Student: The target is a Sel1 repeat family protein from Burkholderiales.

Target sequence: MTETTERICACSVPTAALLLDRSERTLQRWCEDGTLQVVHRDARRGSRQLVNLAQVLEFFGPHSAPDFAALIEAADTGHAEAETDLGLALLQEGKAVAAVAFFQRAARQDHPEAMHWLYRCYREGLGIERDENLAMMWLHKAAAQGHVIAQAQTSALRDLAVQQLASGAAARQAG

Starting minibinder: MSEKQRRKLFRLIQELGGKFSEQIFIATEDEAEAIFERAFDALAAEAKARRDLAFIELRDARGKVLRAGMYSPQQGRRRLI

Predicted starting complex, target first:
Amino acid sequence: MTETTERICACSVPTAALLLDRSERTLQRWCEDGTLQVVHRDARRGSRQLVNLAQVLEFFGPHSAPDFAALIEAADTGHAEAETDLGLALLQEGKAVAAVAFFQRAARQDHPEAMHWLYRCYREGLGIERDENLAMMWLHKAAAQGHVIAQAQTSALRDLAVQQLASGAAARQAG
Amino acid sequence: MSEKQRRKLFRLIQELGGKFSEQIFIATEDEAEAIFERAFDALAAEAKARRDLAFIELRDARGKVLRAGMYSPQQGRRRLI
């Protein structure tokens, strides 16, 4: 007799740790002492330890993003597009450090949108220490991967640099 | 039921002089396009007055860019997408 059961929202310990800005060791201790419920969804897919996402969200606190649990579950699959989407939602929730962590995971997979968001984060010091050199590196990487806005930004910056060189040459000749 | 009449989540991202902002809203496709065009006009006018670079994009819920535009002193107002 086959029984249909409702799906329990769950995520991996590494994802929960990033969401809560805690170490994985802390999350493992919470699993061991029962503070965080361990959920095993499918043993045939390995020994992956999952935790109850509703409990994770209780620690996360209030949020306004629609379908936030589903967004987290999608990002937990490791797909760069989903990780980027979660990063954007985290920025809206005021969790910039967590957002950067997910953008970094997606950018390591050469996802151009995540690269472009890292450019913005490094440029303004949002969730990570300001670093103009790293910001420019990520901007150029995003442009190289076909990011339309990054390409326009790179071109506009080049045009301004050319104009400044021309203005400087004219000033030297006049002097 | 028409896709154009369905209310969806959109993101409006604006950048002026290297500073960015994001607004998230729920609208129909037509309303979102009108919001984009009004924001683009206002952003471009401010960028022109400041002689500065500006970029704007409208995105759907999944982060796909639906519309994009820019202003630069050398090229003026231009639609990118």

All structures and binding outcomes here are computed predictions, not measurements.

What does Glu15Ala do to the starting binder?

Tutor: Computed binding goes down sharply. Binder Glu15 forms salt bridges with target Arg120 and Arg123 and a hydrogen bond to Gln153. With alanine, the model cannot place the binder reliably, which suggests that a carboxylate anchors it to this basic patch. The starting design remains the template, the best so far.

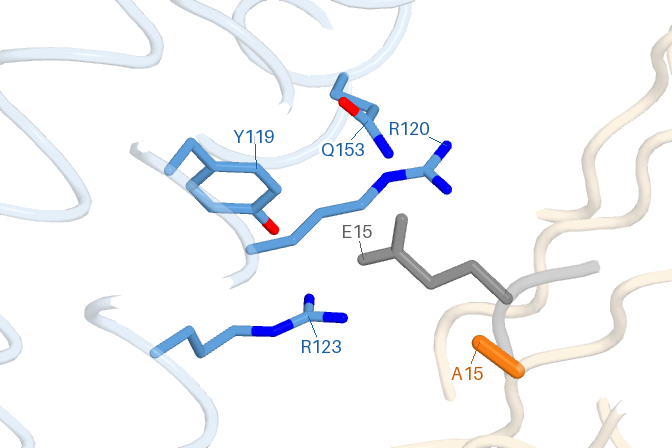
Glu15Ala, with the old side chain gray, the new one orange, and target Tyr119, Arg120, Arg123 and Gln153 blue. These views use one predicted model apiece and draw its polar contacts as dashes; only those that persist from model to model count as bonds in the text.

Student: How about Ile81Leu?

Tutor: Predicted binding is essentially unchanged, so the template stays. Ile81, at the end of the binder's fifth strand, rests against target Val148. Leucine makes no lasting contact, so that interaction seems dispensable.

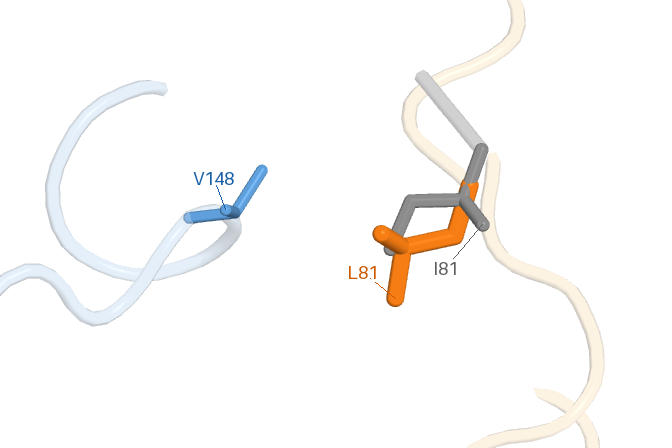
Ile81Leu beside target Val148.

Student: And Leu9Arg?

Tutor: This mutant is favored by the calculation and becomes the template. In the binder's first strand, Leu9 has no consistent partner, while arginine grazes target Pro66 and Gln92. Its long, polar side chain may reach farther, but such light contacts hardly explain the gain.

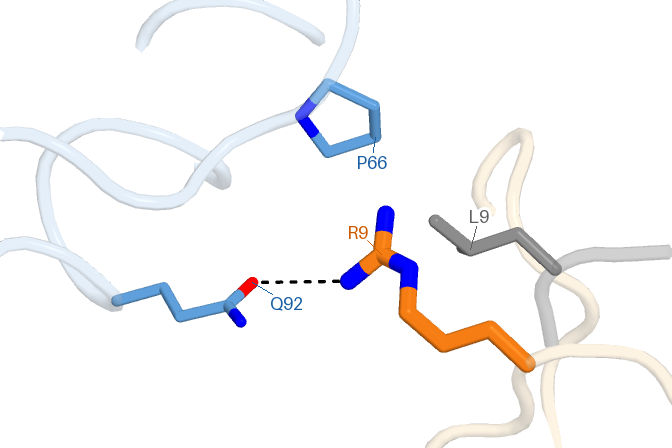
Leu9Arg with target Pro66 and Gln92.

Student: What comes of Gln74Met + Gln75Met?

Tutor: Computed binding holds about level, and neither substitution is kept. Binder loop residue 74 trades contact with target Asp159 for Gln163, and binder residue 75 gives up a faint touch on Asp159. Extra hydrophobicity seems to offer little here.

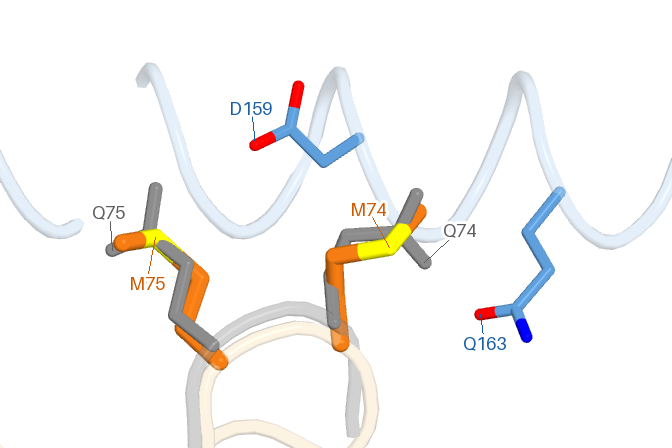
Gln74Met + Gln75Met with target Asp159 and Gln163.

Student: What happens with Leu80Ala?

Tutor: Predicted binding is much weaker. Leu80, in the binder's fifth strand, sits against target Ala152, which alanine scarcely reaches. Binder Phe55 also loses Ala152, and binder Arg11 loses its hydrogen bond to target Gln92. A target residue as small as alanine probably needs a longer partner to close the gap, so leucine stays.

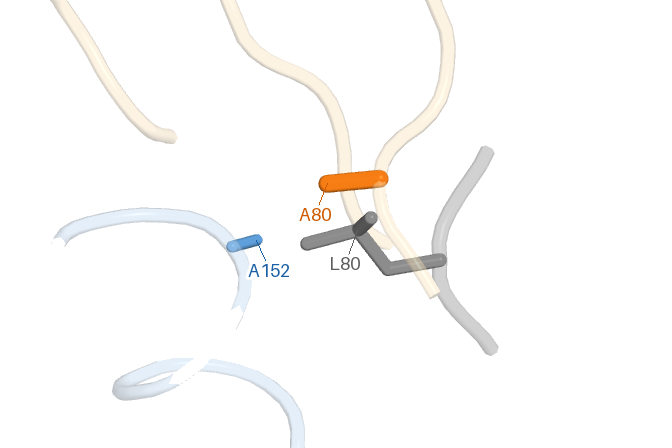
Leu80Ala beside target Ala152.

Student: How does Arg11Glu + Phe20Tyr fare?

Tutor: It is far less likely to bind, by the model. Binder residue 11 hydrogen-bonds to target Gln92 either way. Phe20, in the binder's second strand, nestles among target Trp117, Arg120, Glu124 and Leu126, with a backbone hydrogen bond to Glu124. Tyrosine retains only the packing against Glu124 and Leu126. Its hydroxyl may fit poorly, though the charge reversal at position 11 could also be responsible.

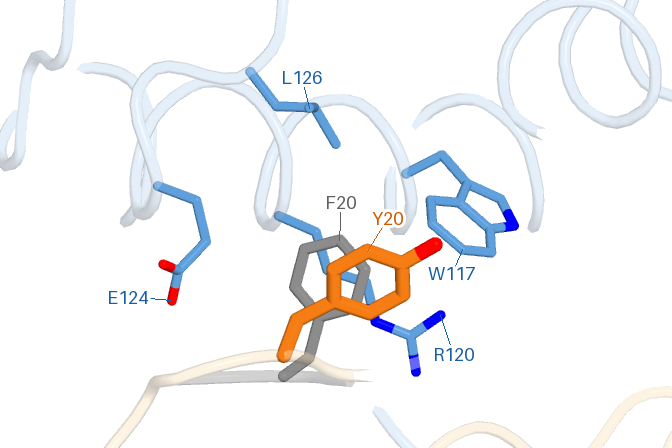
Phe20Tyr with target Trp117, Arg120, Glu124 and Leu126.

Student: And Arg11Glu + Leu53Phe?

Tutor: The pair is strongly disfavored by the calculation. Binder Glu11 again keeps the bond to target Gln92. Leu53, in a binder loop, meets the hydrophobic target residues Ala156, Leu157 and Leu160, whereas phenylalanine misses Leu157. Binder Phe20 also loses its backbone bond, and binder Gln74 leaves target Asp159. Arg11Glu is a suspect, being shared with the previous mutant, but neither pair isolates it. The template is unchanged.

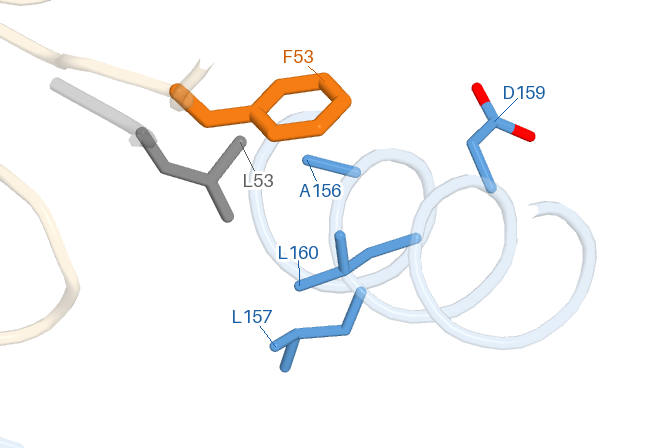
Leu53Phe with target Ala156, Leu157, Asp159 and Leu160.

Student: What about Phe55Trp + Glu57Asp?

Tutor: Computed binding drops steeply, and both are discarded. In the binder's third strand, Phe55 covers target Ala152 and Gln153, but tryptophan holds only Gln153. Binder Asp57 preserves glutamate's salt bridge to target Arg120 and its contact with Ile149. Elsewhere, binder Glu15 and Phe20 lose their hydrogen bonds to target Gln153 and Glu124. The larger ring, the shorter acid or both may shift the sheet.

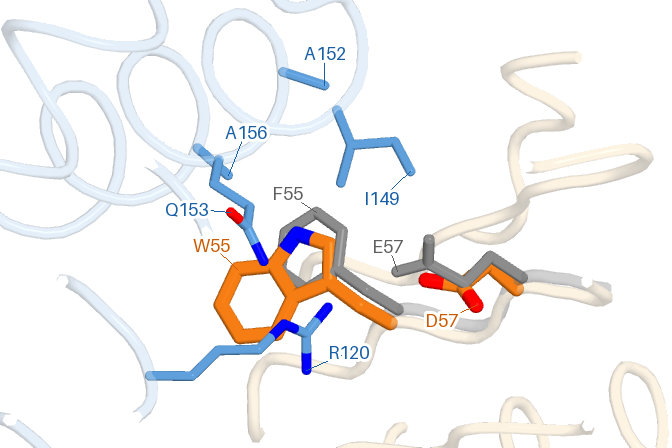
Phe55Trp + Glu57Asp with target Arg120, Ile149, Ala152, Gln153 and Ala156.

Student: What does Glu57Phe do?

Tutor: It is predicted to diminish binding greatly. The ring still meets target Ile149 and removes an acid near target Glu113, but it cannot form the salt bridge to Arg120. Binder Leu80 gains contact with target Ile149, while binder Glu15 and Gly18 lose hydrogen bonds and Phe20 parts from target Trp117. The charge pair apparently outweighs added hydrophobic surface, and glutamate stays.

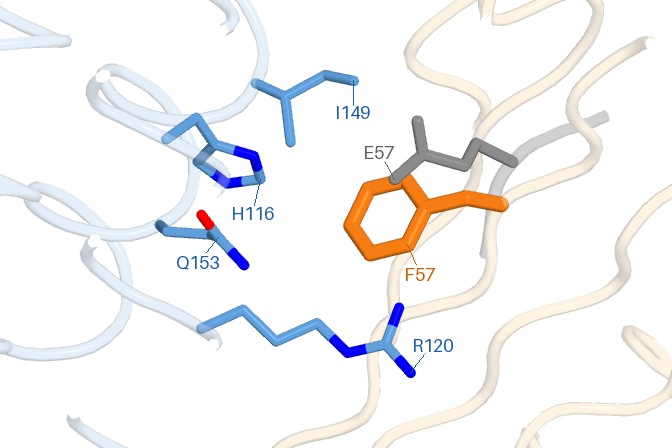
Glu57Phe with target His116, Arg120, Ile149 and Gln153.

Student: How does Ile13Trp + Lys19Arg turn out?

Tutor: Predicted binding is weaker, so the template stands. Ile13, in the binder's first strand, leans on target Trp117, and binder Lys19 brushes target Glu124. Neither replacement holds a contact. Binder Gly18 loses its backbone bond to target Arg123, and binder Phe20 and Glu57 lose target Trp117 and Ile149, respectively. Tryptophan may be too bulky, although its effect is not separated from arginine's.

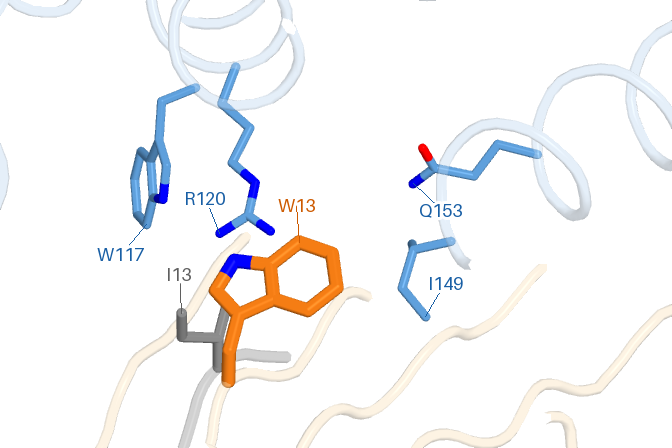
Ile13Trp with target Trp117, Arg120, Ile149 and Gln153.

Student: And Arg11Phe + Arg51Asn?

Tutor: Computed binding goes up, and both enter the template. Binder residue 11 exchanges its hydrogen bond to target Gln92 for a glancing contact, while binder loop residue 51 skims target Leu160 before and after. Binder Glu22 now hydrogen-bonds to Gln92, and binder Glu57 no longer lies close to the like charge of target Glu113. The benefit may be indirect, and cannot be assigned to either substitution.

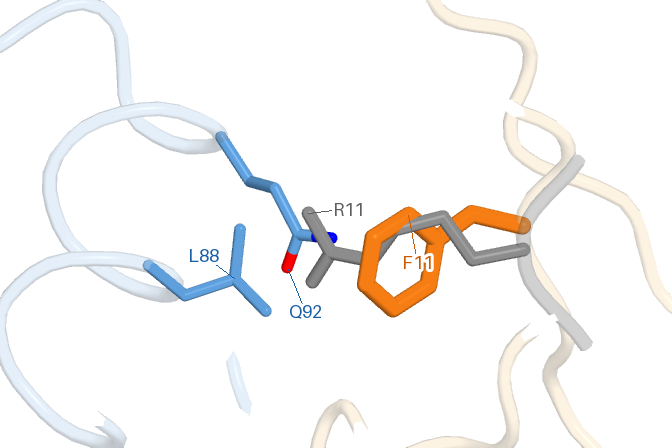
Arg11Phe with target Leu88 and Gln92.

Student: What is the effect of Arg59Thr?

Tutor: By the model, this mutant is much less likely to bind. Arg59, in the binder's third strand, forms a salt bridge with target Glu113 despite lying near target Arg120. Threonine has no stable partner. Binder Phe20 also loses target Trp117 and its backbone bond, and binder Glu22 loses its bond to target Gln92. Arginine's reach and charge seem to help seat the sheet, and it is retained.

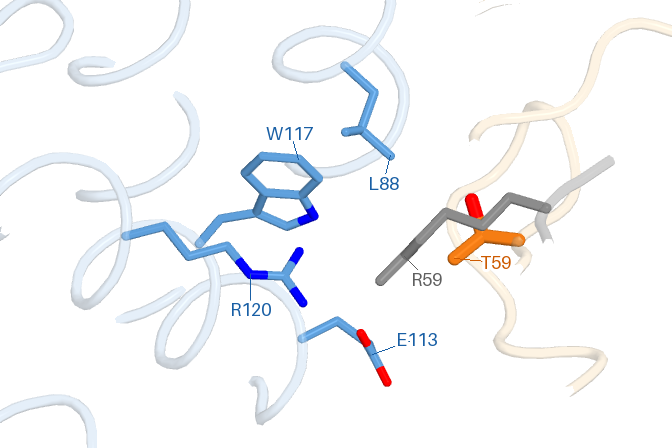
Arg59Thr with target Leu88, Glu113, Trp117 and Arg120.

Student: How about Ile13Val + Glu22Met?

Tutor: Together they are predicted to boost binding, and both are carried forward. Binder Val13 keeps isoleucine's contact with target Trp117. In the binder's second strand, Met22 gives up glutamate's hydrogen bond to target Gln92 but spreads across Leu91, Gln92 and Trp117. A flexible, nonpolar chain plausibly suits that largely hydrophobic patch, though valine may contribute too.

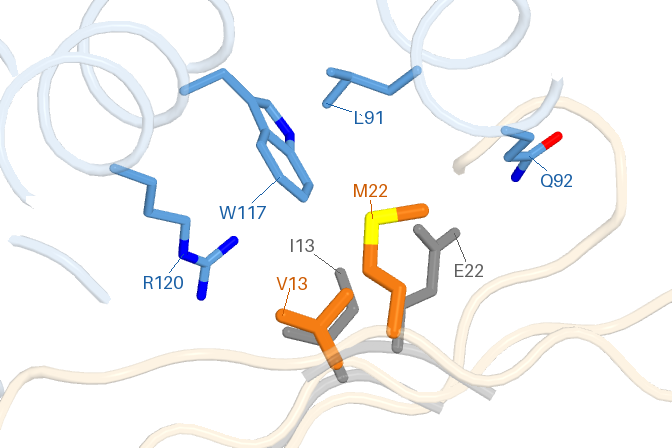
Ile13Val + Glu22Met with target Leu91, Gln92, Trp117 and Arg120.

Student: What happens with Asn51Tyr + Leu80Phe?

Tutor: The calculation disfavors this mutant, and it is set aside. Binder Asn51 has no persistent contact in the template, whereas tyrosine lies against target Leu160 and Gln163 and hydrogen-bonds to the latter. Binder Phe80 adds target Val148 and Ile149 to Ala152, which binder Met70 now also meets. However, binder Glu57 and Ala68 lose target Ile149, and binder Met22 loses target Gln92. The larger rings may make their contacts at the expense of existing ones.

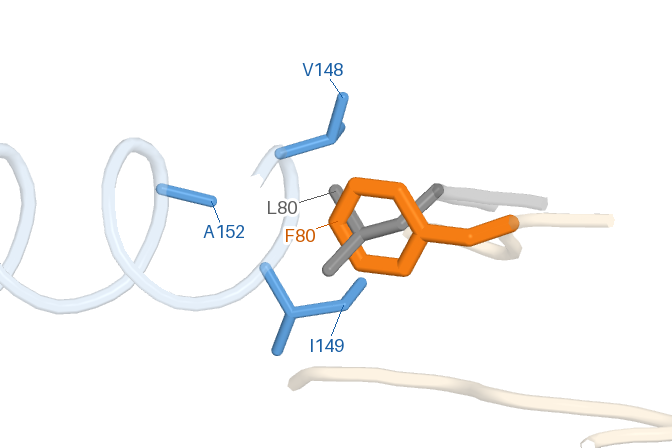
Leu80Phe with target Val148, Ile149 and Ala152.

Student: And Gly17Arg + Asp60Asn?

Tutor: Predicted binding stays about the same, and so neither is adopted. Both positions lie in binder loops that do not engage the target in the template. Arginine only brushes target Arg123, and asparagine finds no partner.

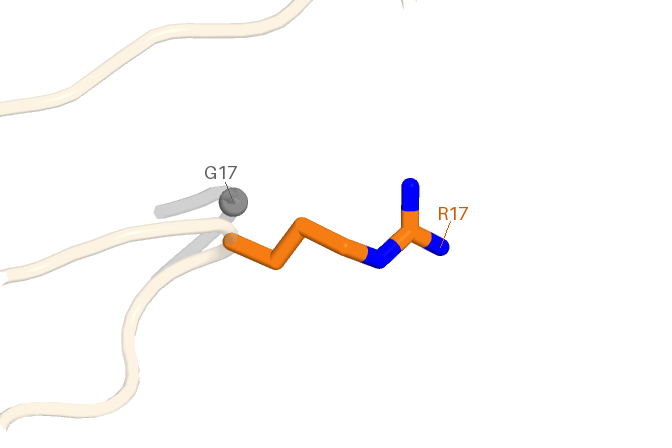
Gly17Arg, with no target residue near enough to be drawn.

Student: Which design is best overall?

Tutor: The template carrying Leu9Arg + Arg11Phe + Ile13Val + Glu22Met + Arg51Asn. Its predicted binding is far stronger than the starting design's, and its interface is modelled with confidence.

Final sequence: MSEKQRRKRFFLVQELGGKFSMQIFIATEDEAEAIFERAFDALAAEAKARNDLAFIELRDARGKVLRAGMYSPQQGRRRLI

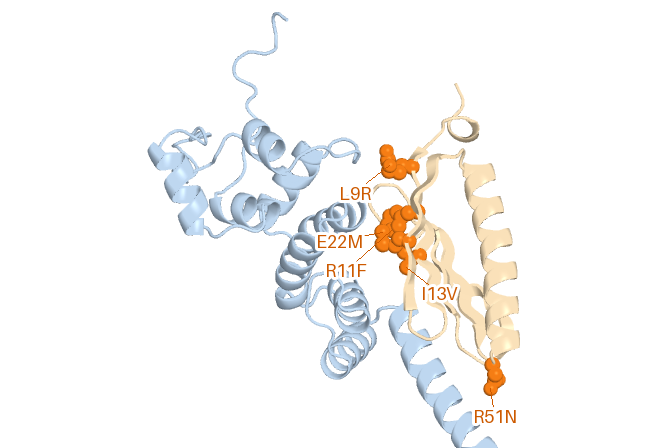
The final complex, with the target pale blue, the binder pale orange and side chains that differ from the start as orange spheres.

Student: What does this target want from a binder?

Tutor: The predictions favor a sheet that brings matching charges to the target's helices: binder Glu15 for target Arg120 and Arg123, binder Glu57 for Arg120, and binder Arg59 for target Glu113. Backbone hydrogen bonds from binder Gly18 and Phe20 to target Arg123 and Glu124 accompany these pairs.

They also favor well-fitted nonpolar side chains. Binder Val13, Phe20 and Met22 gather around target Trp117, binder Phe55 and Leu80 cover target Ala152, and binder Leu53 meets target Ala156, Leu157 and Leu160. Arginine is preferred to leucine at binder position 9, where it hydrogen-bonds to the backbone of target Ser64 in the final model.

The calculations argue against neutralizing binder positions 15, 57 or 59, or shrinking Leu80 to alanine. Less certainly, because these substitutions come in pairs, they disfavor glutamate at binder position 11 and bulkier aromatics at 13, 20, 53, 55 and 80. A new contact seems most useful when it leaves the existing interface intact.